# A minibinder against Regulator of G protein signaling 13

The starting design was a helical minibinder of 91 residues, modelled against a mostly helical surface of Regulator of G protein signaling 13. All structures and binding effects described here were computed rather than measured, and they may be mistaken.

Target sequence: MSRQNCWICKMCRDEPKRLPSNLTLEEVLKWAQSFDNLMATKYGPVVYAAYLKLEHSDENIKFWMACETYKKTASRWNRISKAKKIYKVYIQPQSPREINIDSSTRETILRNIQEPTQTCFEEAQKIVYMHMERDSYPRFLKSEMYQKLLKMIQSNNN

Starting design: SSEEFIDSLVDEFIELYRSGYKEPAERLLRIIAKRASGGGDSEDAFEEFFEELMEEEKPNEKAIILAALIFSLSPEQRKEVENKIKEKLEQ

Binder helix 3 laid Phe46, Phe50 and Met54 along the target helix that carries Tyr43, Val46 and Ala50. Binder helix 4 reached that helix and also a second stretch of the target, from Met145 to Ile153, while the binder's N terminus lay beside target Ser155 and Asn156. Each mutant was compared with the reference, meaning the best design up to that point.

## The hydrophobic faces of helices 3 and 4

The first mutant had asparagine in place of Phe50, a helix 3 residue that rested against target Val46. Predicted binding was weaker, and the mutant could not be placed on the target with confidence. A short, polar amide was probably a poor partner for valine's methyl groups.

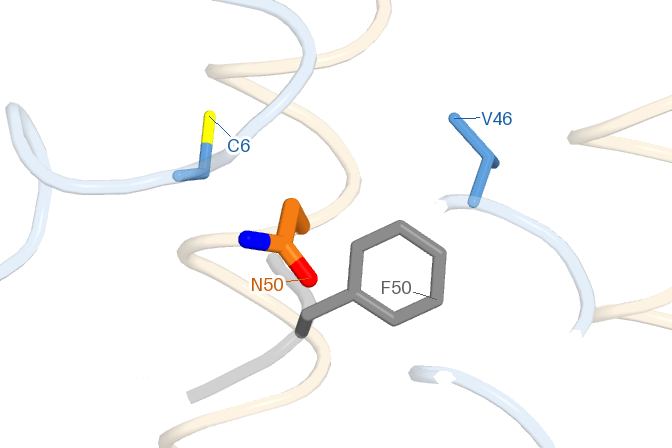
Asparagine in place of binder Phe50, with the old side chain in gray, the new one in orange, and target Cys6 and Val46 in blue. Throughout, dashed lines are the polar contacts of just the one model drawn; the text follows the consensus of the predictions, so the two can differ.

On helix 4, tyrosine was tried in place of Leu69, which lay against target Leu149, Met152 and Ile153. The calculation disfavored it. No reliable bound structure emerged, but this nonpolar patch may suit the shape of leucine better than a long ring ending in a hydroxyl.

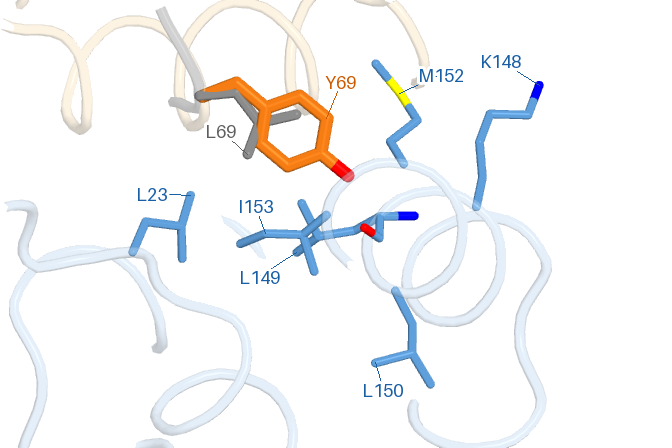
Tyrosine in place of binder Leu69, overlaid on the reference pose near target Leu149, Met152 and Ile153.

Another helix 4 mutant carried glutamine in place of Ile64, whose side chain touched target Ala50. It was expected to be a much weaker binder, and its position on the target was uncertain. Alanine's side chain offers no hydrogen bond, so burying an amide against it would plausibly cost hydration with little in return.

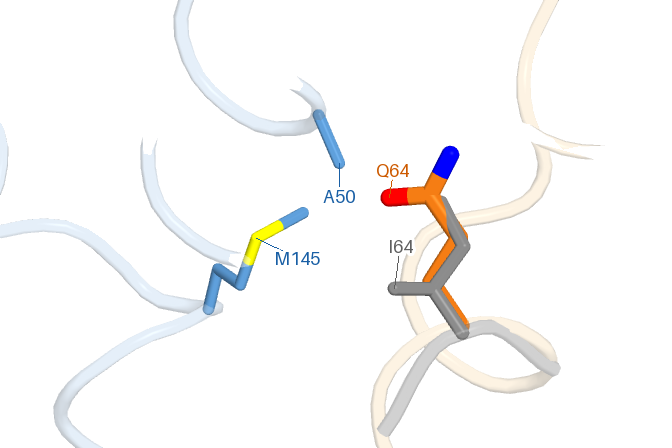
Glutamine in place of binder Ile64, overlaid on the reference pose beside target Ala50 and Met145.

## The N terminus and helices 1 and 3

At the tip of the binder chain, leucine went in place of Ser1, which had formed a hydrogen bond to the backbone of target Ser155. The substitution was predicted to diminish binding. The model gave no dependable contacts, although a small polar residue may fit this edge better than a bulky hydrocarbon.

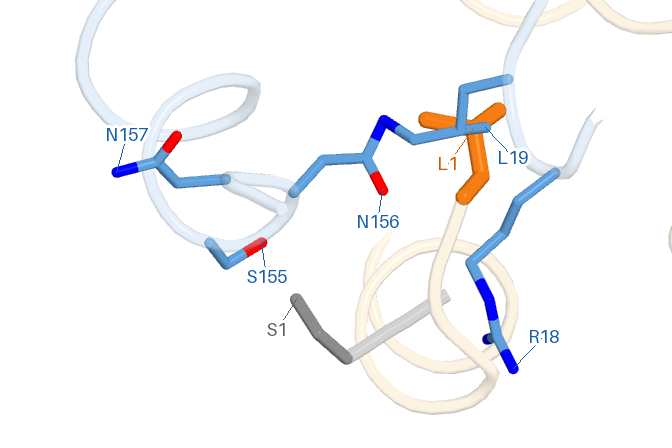
Leucine in place of binder Ser1, overlaid on the reference pose near target Arg18, Leu19, Ser155 and Asn156.

Helix 1 received methionine in place of Phe5, whose ring leaned on target Met152 and Asn156. This was predicted to destabilize the complex, and the binding arrangement was left unresolved. A flexible chain probably could not stand in for the broad, rigid face of the ring.

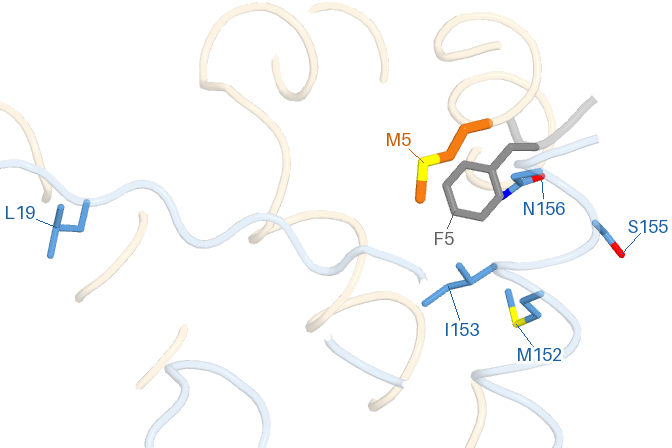
Methionine in place of binder Phe5, shown with target Met152, Ile153 and Asn156.

Back on helix 3, methionine was put in place of Phe50, the neighbor of target Val46. Predicted binding was stronger, and this mutant became the reference. Met50 still touched target Val46, and the binder shifted on the target. Unlike asparagine, methionine kept the site nonpolar, and its flexibility may have let the helices settle together more comfortably than the ring had allowed.

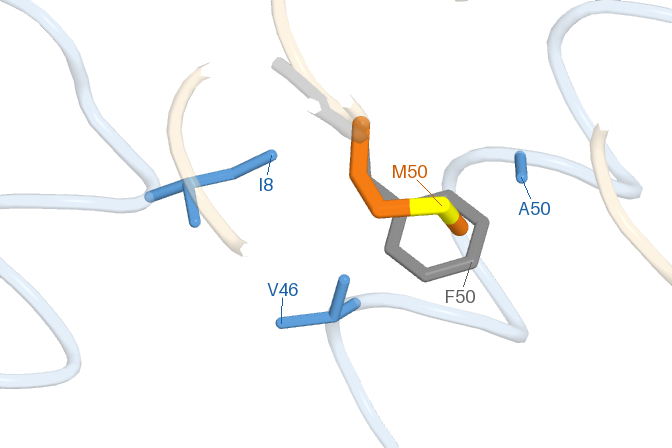
Methionine in place of binder Phe50 near target Ile8, Val46 and Ala50, with the old binder overlaid on the new pose.

The next mutant added isoleucine in place of Leu9, a helix 1 residue that only grazed target Met152. It was expected to be a much stronger binder, and Ile9 was carried forward with Met50. The new side chain had just as little contact with the target, but interactions appeared elsewhere. Binder Ser1 made a hydrogen bond between its backbone and that of target Ser155, and binder Gln77 made one to target Asn156. Binder Lys62 also came near the similarly charged target Lys148. The contacts of Ile9 itself did not explain the gain, which may have come from a change in how helix 1 sat within the binder.

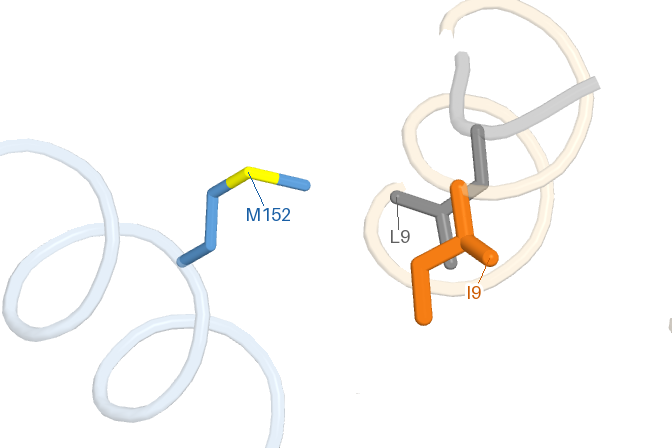
Isoleucine in place of binder Leu9, beside target Met152.

## Along the target's C-terminal stretch

Near the start of helix 4, valine was tried in place of Glu61. The glutamate had touched target Leu54 and Met145 and formed a hydrogen bond to the Met145 backbone. The calculation strongly disfavored the mutant. Val61 kept only the Leu54 contact, and binder Ile64 lost its own contact with that leucine. Valine probably lacked both the reach and the polar tip needed to engage target Met145.

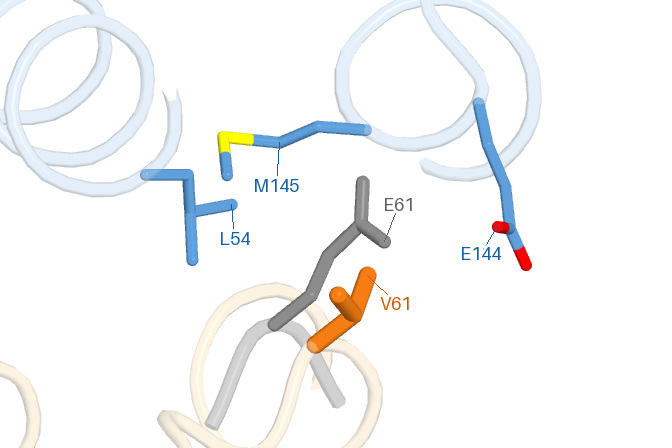
Valine in place of binder Glu61, with target Leu54, Glu144 and Met145.

On helix 1, a mutant had isoleucine in place of Phe5, the ring lying against target Met152 and Asn156. Its predicted binding was weaker. Ile5 kept both partners, while binder Glu43 gained contact with target Tyr43, and binder Phe71 with target Ser21 and Leu23. Binder Glu61, however, lost its hydrogen bond to target Met145, and binder Lys62 moved away from target Lys148. Together with the methionine result, this suggested that hydrophobicity alone was not enough at position 5 and that the flat ring helped seat the binder.

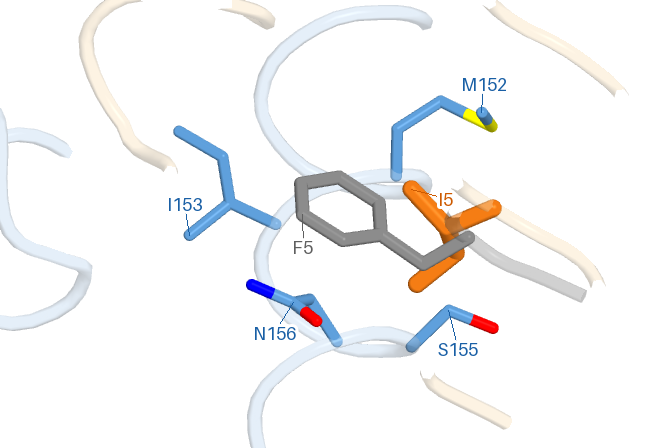
Isoleucine in place of binder Phe5, near target Met152, Ile153, Ser155 and Asn156.

Alanine was then put in place of Glu61, the helix 4 residue that bridged target Leu54 and Met145. The substitution was predicted to diminish binding sharply. Like valine, alanine reached only target Leu54. Binder Met54 also lost contact with target Lys53, and binder Gln77 its hydrogen bond to target Asn156. Both short replacements had given up the packing and hydrogen bond at target Met145, making these the likely source of the glutamate's value.

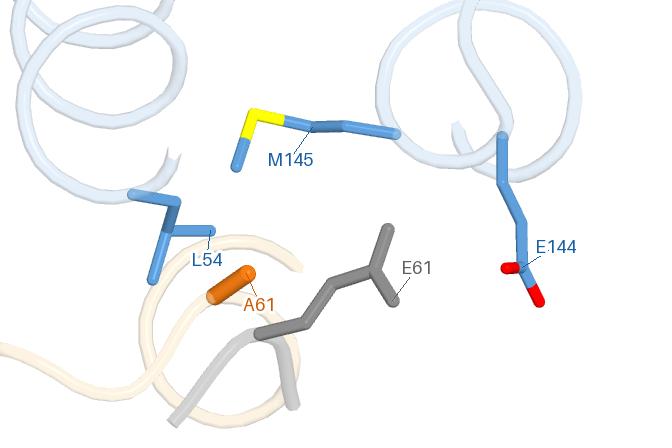
Alanine in place of binder Glu61, with target Leu54, Glu144 and Met145.

Further along helix 4 came valine in place of Leu69, which in this reference touched target Leu149 and Met152. The mutant was expected to be a weaker binder. Val69 kept Met152 but no longer reached Leu149, and binder Lys62 drew away from target Lys148. Being one carbon smaller, valine probably left the patch underfilled.

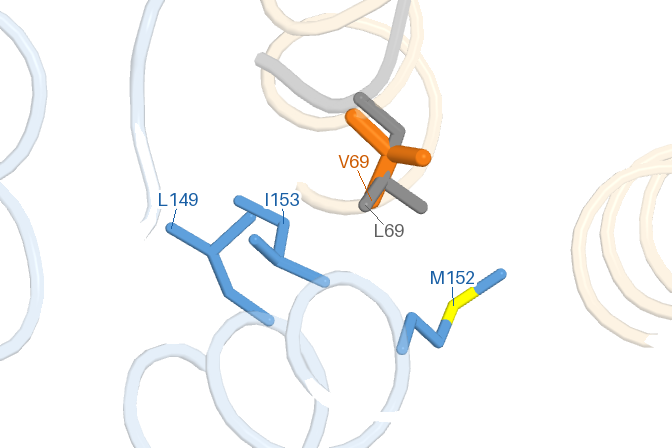
Valine in place of binder Leu69, facing target Leu149, Met152 and Ile153.

## Helix 4 and its surroundings

In the loop after helix 4, phenylalanine went in place of Leu73, which had only brushed target Asn22. This was predicted to destabilize the complex greatly, and no trustworthy placement was found. So slight an original contact did not account for the loss. The larger ring may have disturbed the binder's own packing around the loop.

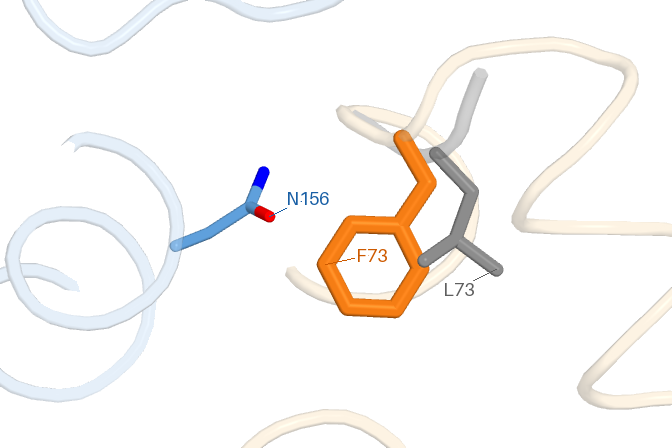
Phenylalanine in place of binder Leu73, overlaid on the reference pose with target Asn156.

Within helix 4, leucine was tried in place of Ala67, which had no consistent contact with the target. The substitution was predicted to boost binding, so Leu67 joined Ile9 and Met50 in the reference. The leucine made no lasting target contact either, but target Leu54 now touched binder Met54 and no longer binder Glu61. The benefit was presumably indirect, perhaps from fuller packing within the binder that adjusted helices 3 and 4.

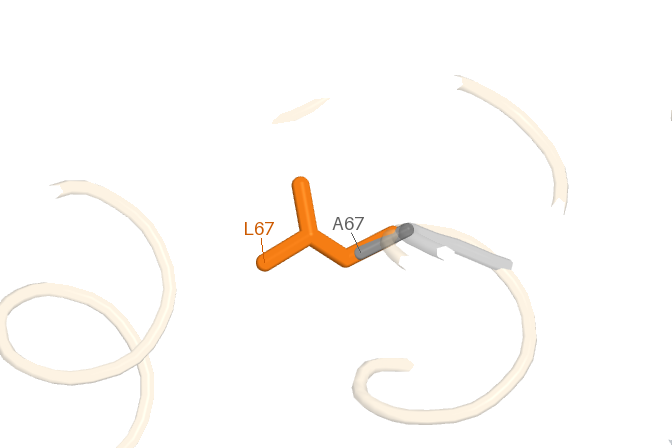
Leucine in place of binder Ala67, with no target residue near enough to be drawn.

The following mutant had phenylalanine in place of Leu69, which now lay against target Leu149, Met152 and Ile153. Predicted binding was much weaker. The ring kept Leu149 and Met152 but exchanged Ile153 for target Lys148. Binder Glu12 lost its packing against target Lys148 and Met152, and binder Ser1 its backbone hydrogen bond with target Asn158, although binder Glu61 regained target Leu54. The extra bulk may have pushed helix 1 away. With tyrosine and valine also disfavored, the site appeared to select for the size and shape of leucine.

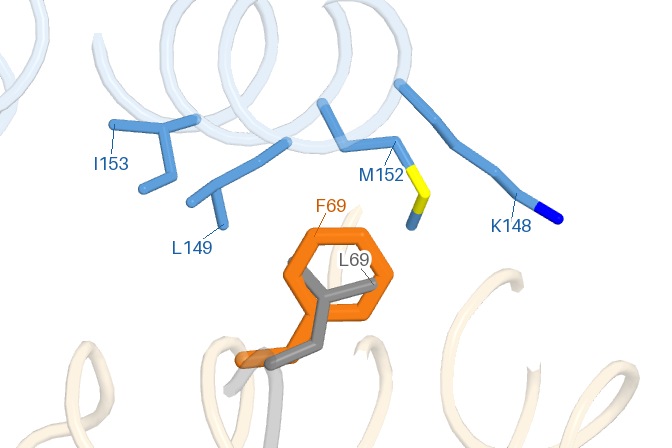
Phenylalanine in place of binder Leu69, among target Lys148, Leu149, Met152 and Ile153.

On helix 1, phenylalanine was put in place of Ile9, which made only glancing contact with target Met152. Predicted binding was about the same, and the reference kept isoleucine. The ring likewise only skimmed Met152, while binder Glu61 picked up target Leu54 and moved away from target Glu144. Position 9 seemed to have room for quite different hydrophobic shapes, though the contacts did not show why leucine had fared worse.

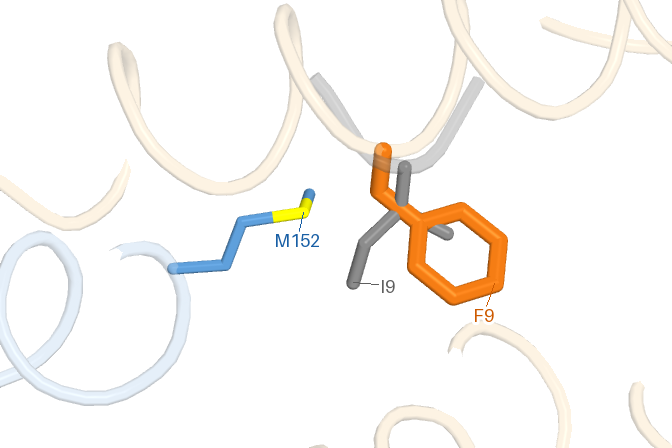
Phenylalanine in place of binder Ile9, beside target Met152.

Near the end of helix 4, methionine went in place of Phe71, which rested on target Tyr43 and shared a backbone hydrogen bond with target Leu23. The mutant was disfavored by the calculation. Met71 preserved both interactions, but contacts changed along helix 3, where binder Phe46, Glu47 and Met50 parted from target Val47, Val46 and Ala50, respectively. In exchange, binder Glu43 formed a salt bridge with target Lys42, binder Met54 reached target Ala49, and the backbone of binder Glu56 made a hydrogen bond to target Lys53. The ring may have supported close packing of helix 3 that these gains could not replace.

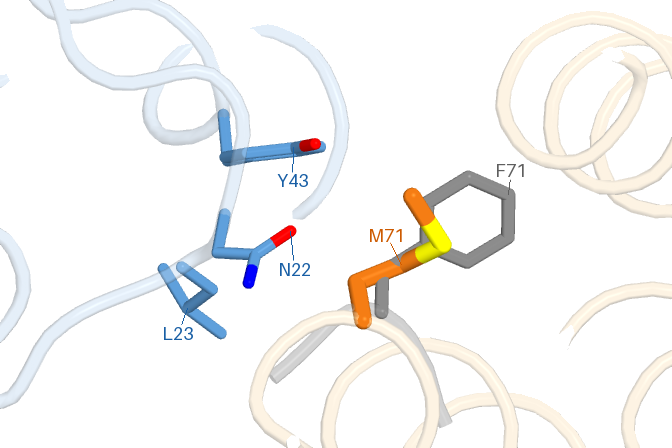
Methionine in place of binder Phe71, with target Asn22, Leu23 and Tyr43.

## The interface as a whole

The best design carried isoleucine in place of Leu9, methionine in place of Phe50 and leucine in place of Ala67. It was expected to be a much stronger binder than the starting design, and its interface was modelled with confidence.

Final design: SSEEFIDSIVDEFIELYRSGYKEPAERLLRIIAKRASGGGDSEDAFEEFMEELMEEEKPNEKAIILLALIFSLSPEQRKEVENKIKEKLEQ

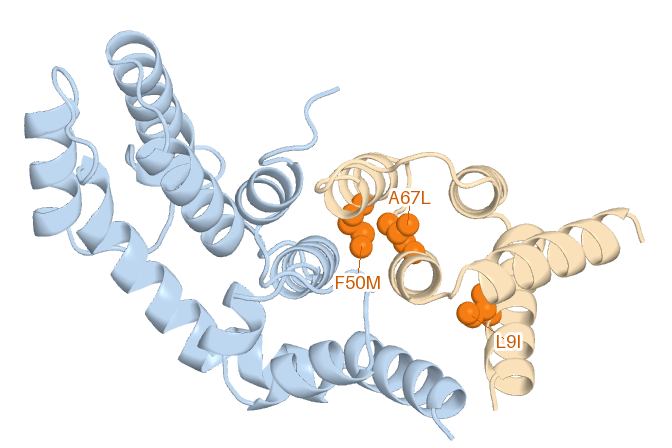
The whole final complex, with the target in pale blue, the binder in pale orange and the side chains that differ from the start as orange spheres.

For this target, the predictions favored a closely fitted nonpolar center. On the binder, that meant a flexible methionine at position 50 against target Val46 and Ala50, an isoleucine at 64 against target Ala50, Leu54 and Met145, and a leucine at 69 against target Leu149, Met152 and Ile153. Binder Phe46, Met54 and Ile65 extended this surface but were not varied. Aromatic rings were preferred on the flanks, with binder Phe5 on target Met152 and Asn156 and binder Phe71 on target Tyr43. Polar residues were preferred where they met the target's backbone, especially binder Glu61 at target Met145, and also binder Ser1 at target Ser155.

Binder positions with little or no target contact mattered too: the calculation favored isoleucine or phenylalanine at 9 and leucine at 67. It argued against polar amides at 50 and 64, rings or a smaller side chain at 69, short nonpolar residues at 61, loss of the rings at 5 and 71, leucine at 1 and phenylalanine at 73.